Scientist: The target is a bacterial adenine phosphoribosyltransferase: MNLRHYVRDIPDYPKKGITFFDITPILSTPKAFRYVIDQLYEKYKDCGADKIVAADARGFIFGAPLALKMGIGFVPIRKPGKLPYKNRCVTYDLEYGSDTLCMHVDAIEQGDKILMIDDLLATGGTAEGMIKLIREAGGEIVGAGFVIQLSFLDGDEVMRAADVKHDFLIGID

The starting nanobody, numbered sequentially along its chain, is: QLQLVESGGGLVQAGGSMRLSCAASRNVATTILGWHRQAPGKQRELVAKIRDTLTYYADSVKGRFTISRDNTKNTVYLQMNSLKVEDTAVYYCAAGLKLSLGIYWGQGTQVTVSS

Colleague: Every structure and binding effect we discuss is computed, not measured.

Scientist: What does L97P do, in the binder's CDR3?

Colleague: The starting design has no reliable pose, so L97 has no contacts to describe. The variant far outperforms it in silico and becomes the best design so far. P97 rests against target E95. Proline restricts the backbone, so it may hold the loop in a shape that suits the target.

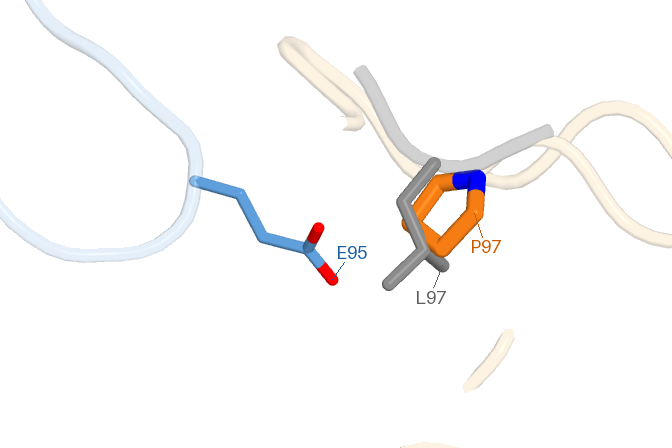
Binder mutation L97P beside target E95, with the old side chain gray, the new one orange and target residues blue. Only one of the repeated predictions is pictured each time, with dashes for its possible hydrogen bonds; some don't hold up in repeat predictions, and the text doesn't count them.

Scientist: And G96S, next door?

Colleague: Binder G96 only grazes target F152 and L153. The modelled interface improves, and serine is carried forward. S96 sits against F152, perhaps filling a small gap. Elsewhere, binder L46 gains contact with target S151 and a backbone hydrogen bond to D173, while binder K49 hydrogen-bonds to the backbone of target L153. The binder also loses R26's salt bridge and L99's backbone hydrogen bond with target E95, and L101's contact with target K15, so the benefit may reflect a wider shift in fit.

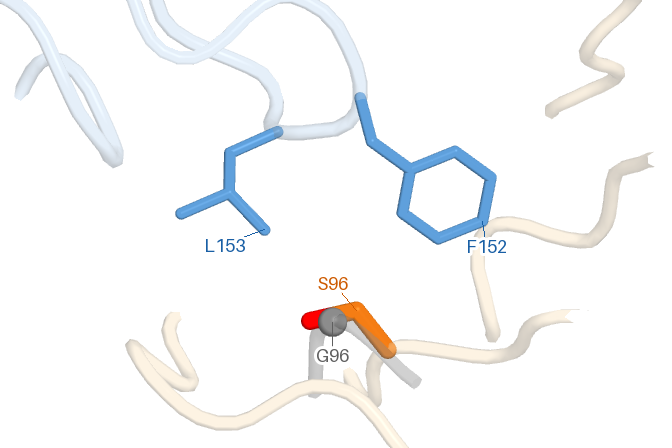
Binder mutation G96S with target F152 and L153.

Scientist: What about A94R, also in CDR3?

Colleague: Binder A94 lies against target F152. Arginine is predicted to be severely damaging, so alanine stays. No dependable pose emerges, probably because a long, charged side chain cannot fit beside that aromatic ring.

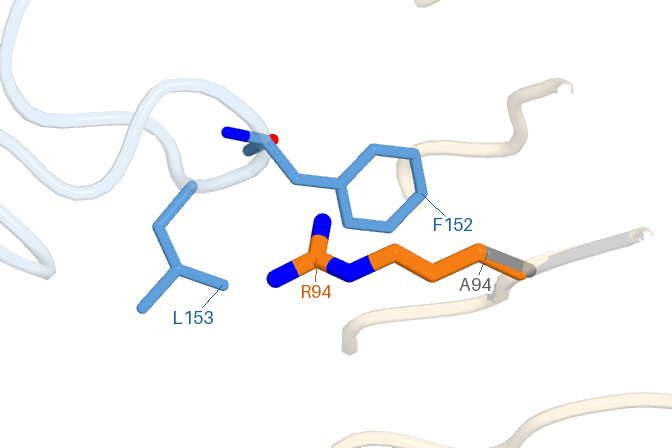
Binder mutation A94R, overlaid on the earlier design's pose, with target F152 and L153.

Scientist: How does K98H fare?

Colleague: K98, in the binder's CDR3, makes only marginal contact with target E95. The variant outperforms the best design so far in silico and replaces it. Histidine has just as little contact with E95, so the contacts don't explain the gain.

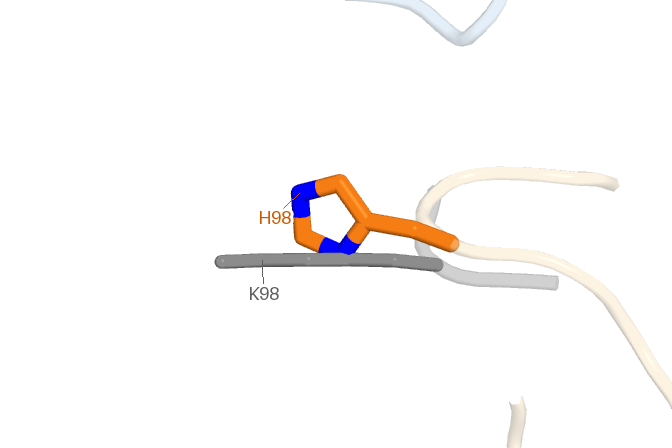
Binder mutation K98H, with no target residue near enough to draw.

Scientist: What happens with G34K, in CDR1?

Colleague: Binder G34 just brushes target F152. The modelled interface deteriorates sharply, and glycine is retained. The variant cannot be placed on the target with confidence. Lysine likely needs room that is unavailable here, and it would bring a charge up to a hydrophobic surface.

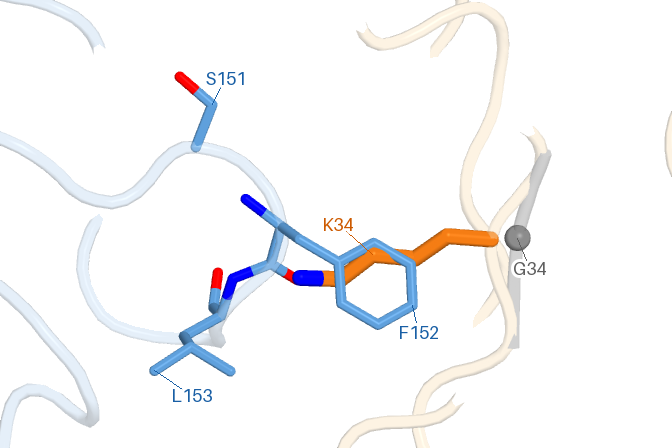
Binder mutation G34K, overlaid on the earlier design's pose, with target S151, F152 and L153.

Scientist: Back at position 96, what does S96E do?

Colleague: Binder S96 contacts target F152. This variant underperforms badly in silico, so serine remains. There is no trustworthy pose to inspect, but glutamate is longer and charged, and burying it against a phenyl ring would probably be costly.

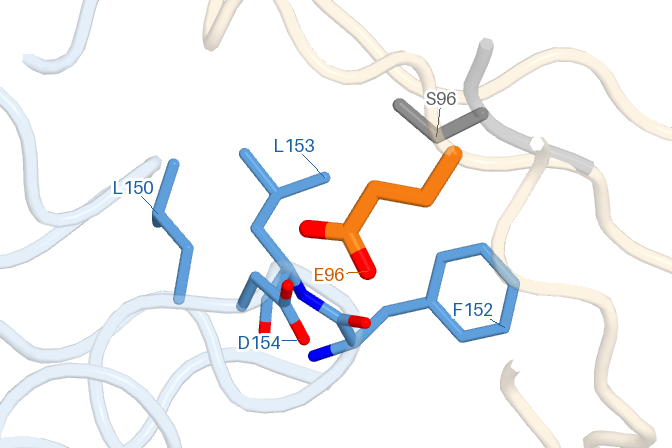
Binder mutation S96E, overlaid on the earlier design's pose, with target L150, F152, L153 and D154.

Scientist: And L101N, further along CDR3?

Colleague: Binder L101 nestles against target I18 and T123. The mutation is predicted to be highly damaging and is dropped. Asparagine only skims target A122, T123 and L153, and no longer meets I18. That patch seems to need leucine's nonpolar bulk, which a polar amide cannot supply.

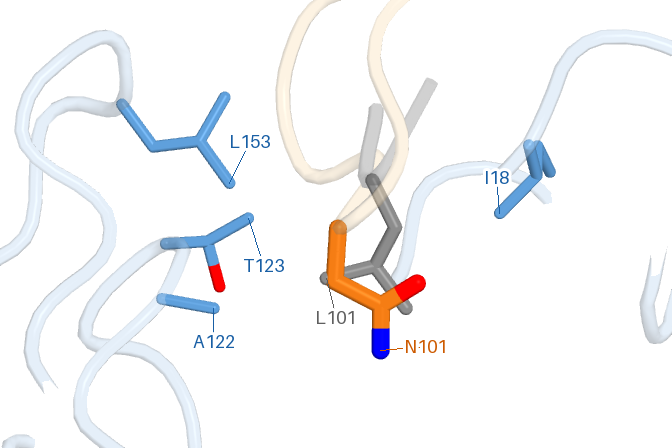
Binder mutation L101N with target I18, A122, T123 and L153.

Scientist: What comes of H98F?

Colleague: Binder H98 scarcely reaches target E95. The variant underperforms in silico, so histidine stays. Phenylalanine's contact with E95 is equally faint. Histidine thus ranks above both lysine and phenylalanine for reasons the contacts don't reveal, though an aromatic ring alone is apparently not enough.

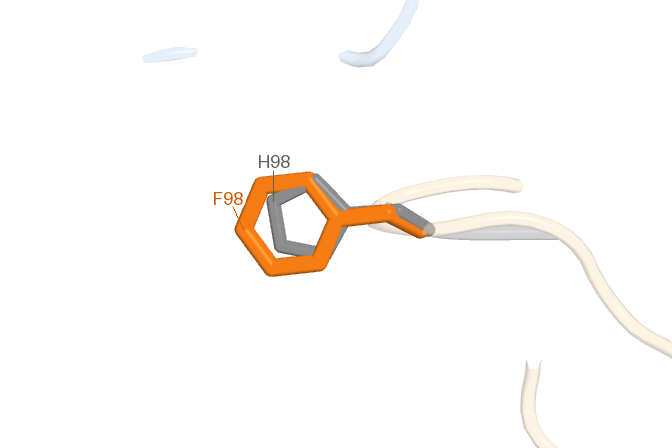
Binder mutation H98F, with no target residue close enough to show.

Scientist: Over in CDR2, what about K49F?

Colleague: Binder K49 hydrogen-bonds to the backbone of target S151 and L153, lies along F152 and forms a salt bridge with D156. With phenylalanine the modelled interface deteriorates greatly, and lysine is kept. No convincing pose remains. A phenyl ring could offer nonpolar contact, but it cannot replace the ammonium group's hydrogen bonds or charge, which likely accounts for the loss.

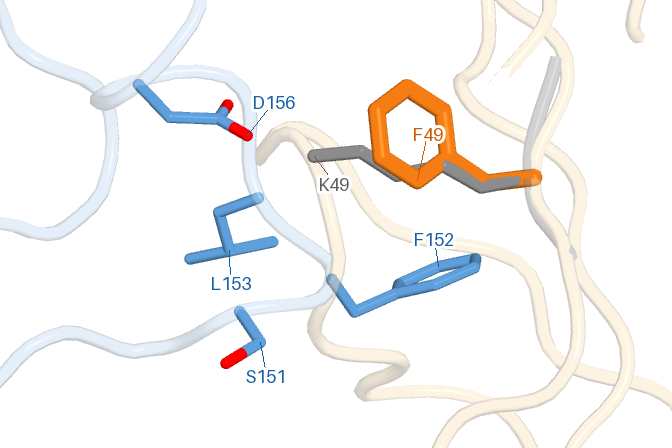
Binder mutation K49F, overlaid on the earlier design's pose, with target S151, F152, L153 and D156.

Scientist: How does S96T compare with the best design so far?

Colleague: Binder S96, again, sits against target F152. Threonine is predicted to be very damaging and is not adopted. It touches both F152 and L153 on the target, while binder S100 loses its packing against target E95. The extra methyl group may push the loop out of position. Taken with glycine and glutamate, this suggests a space that fits serine and little more.

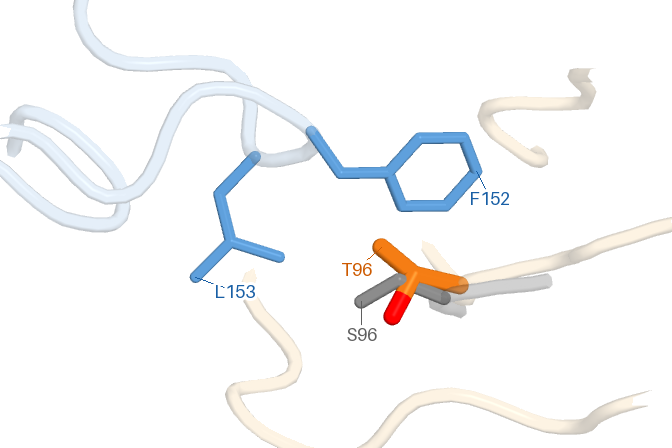
Binder mutation S96T with target F152 and L153.

Scientist: What does A94I do?

Colleague: The methyl group of binder A94 meets target F152. The variant underperforms by a wide margin in silico, leaving alanine in place. Isoleucine still contacts F152, so the contacts alone give no explanation. As with arginine, excess bulk is a plausible cause.

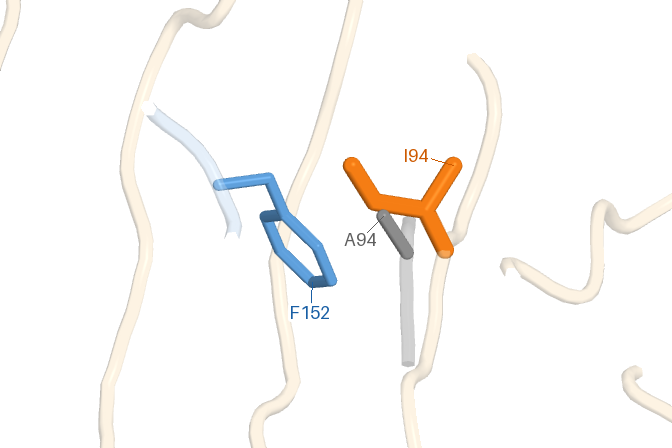
Binder mutation A94I with target F152.

Scientist: And G102Q, in CDR3?

Colleague: Binder G102 lightly touches G17 and I18 in a target loop. Glutamine is predicted to be advantageous, and this variant becomes the best design so far. Q102 settles against both residues and hydrogen-bonds to the backbone of target K16. Its side chain appears long enough to span the gap and present an amide to the loop's backbone.

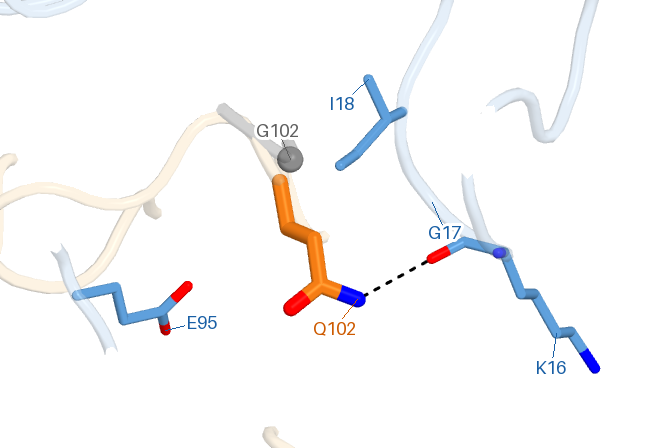
Binder mutation G102Q with target K16, G17, I18 and E95.

Scientist: What happens with I32W, in CDR1?

Colleague: Binder I32 lies across target F152, L153 and D154. The modelled interface deteriorates, so isoleucine stays. Tryptophan keeps the F152 contact and hydrogen-bonds to D154, but no longer packs against L153. Binder K49 gains a hydrogen bond to the backbone of target F152, and binder H98 and the L99 backbone both bond to target D154, while binder R51 loses its packing there. The added hydrogen bonds apparently do not make up for the disturbed fit.

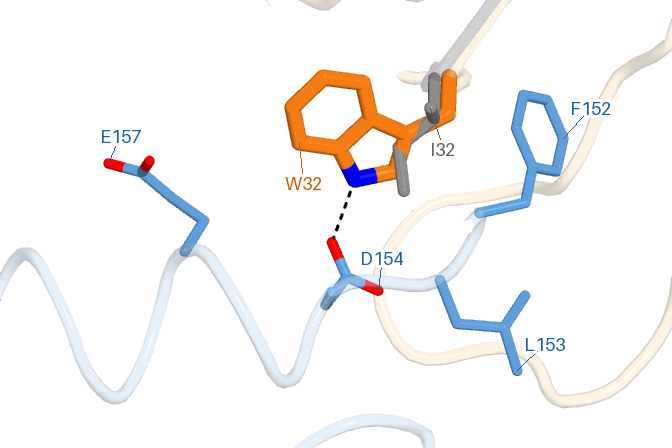
Binder mutation I32W with target F152, L153, D154 and E157.

Scientist: How about R51L, in CDR2?

Colleague: Binder R51 leans on target D154 and forms a salt bridge with it. The variant underperforms heavily in silico, and arginine is retained. The pose becomes uncertain, presumably because leucine is shorter and has no charge to pair with this acidic stretch of the target.

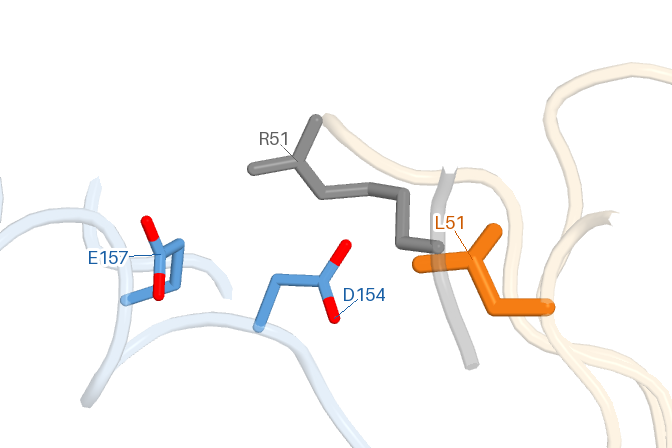
Binder mutation R51L, overlaid on the earlier design's pose, with target D154 and E157.

Scientist: What is the effect of Q102D?

Colleague: Binder Q102 has its hydrogen bond to the backbone of target K16 and its contacts with G17 and I18. Aspartate is predicted to be damaging, so glutamine remains. D102 loses those interactions and sits close to target E95. Shorter reach and repulsion between the negative charges probably both contribute.

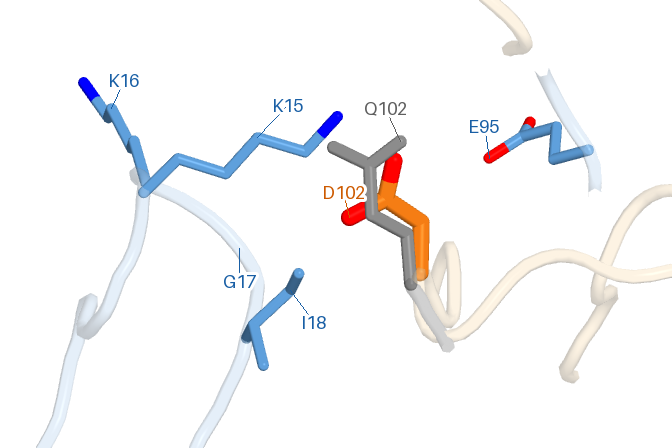
Binder mutation Q102D with target K15, K16, G17, I18 and E95.

Scientist: And A94T?

Colleague: Binder A94 still rests on target F152. Threonine is predicted to be tolerated, with essentially no change, so the best design so far keeps alanine. T94 maintains the F152 contact, although binder I103 loses its packing against target L153. The position seems to accept a modest increase in size, but not as much as isoleucine or arginine brings.

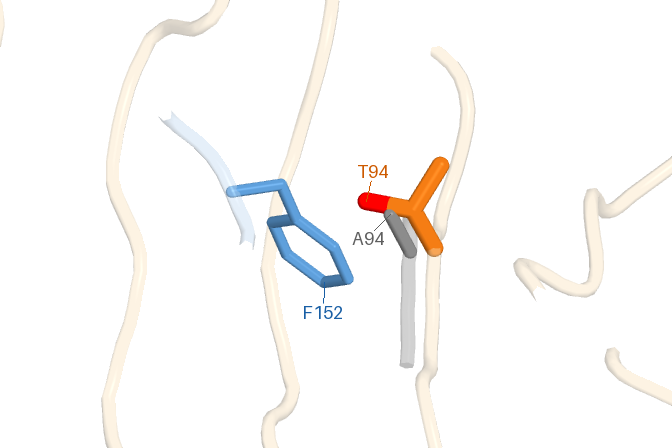
Binder mutation A94T with target F152.

Scientist: Which design comes out best overall?

Colleague: The one carrying G96S+L97P+K98H+G102Q. It far outperforms the starting nanobody in silico, and its interface is modelled with confidence. Its sequence is: QLQLVESGGGLVQAGGSMRLSCAASRNVATTILGWHRQAPGKQRELVAKIRDTLTYYADSVKGRFTISRDNTKNTVYLQMNSLKVEDTAVYYCAASPHLSLQIYWGQGTQVTVSS

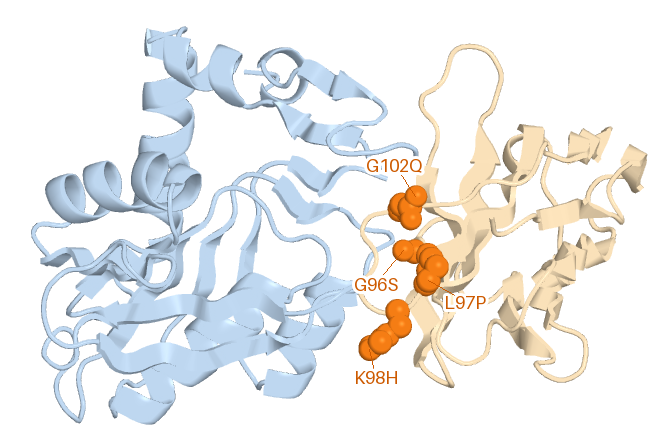
The whole final complex, with the target pale blue, the binder pale orange and the side chains from G96S+L97P+K98H+G102Q as orange spheres.

Scientist: So what does this target want from a binder?

Colleague: The predictions favor a close fit around target F152, supplied by binder I32, H36, L46, K49, A94, S96 and I103. Several binder positions near that ring do best when small: glycine at 34, alanine or threonine at 94, and serine at 96. Alongside, they favor positive charges, with binder K49 paired to target D156 and binder R51 to target D154.

In the rest of CDR3, they favor proline at 97, histidine at 98, a nonpolar leucine at 101 against target I18 and T123, and a neutral glutamine at 102 reaching the backbone of target K16. Binder L99 and S100 cover the target around E95.

The models argue against crowding F152 with bulky or newly charged side chains, removing either CDR2 salt bridge, making binder position 101 polar, or putting an acid at 102 near target E95. Even extra hydrogen bonds may not raise predicted affinity if they come at the expense of packing.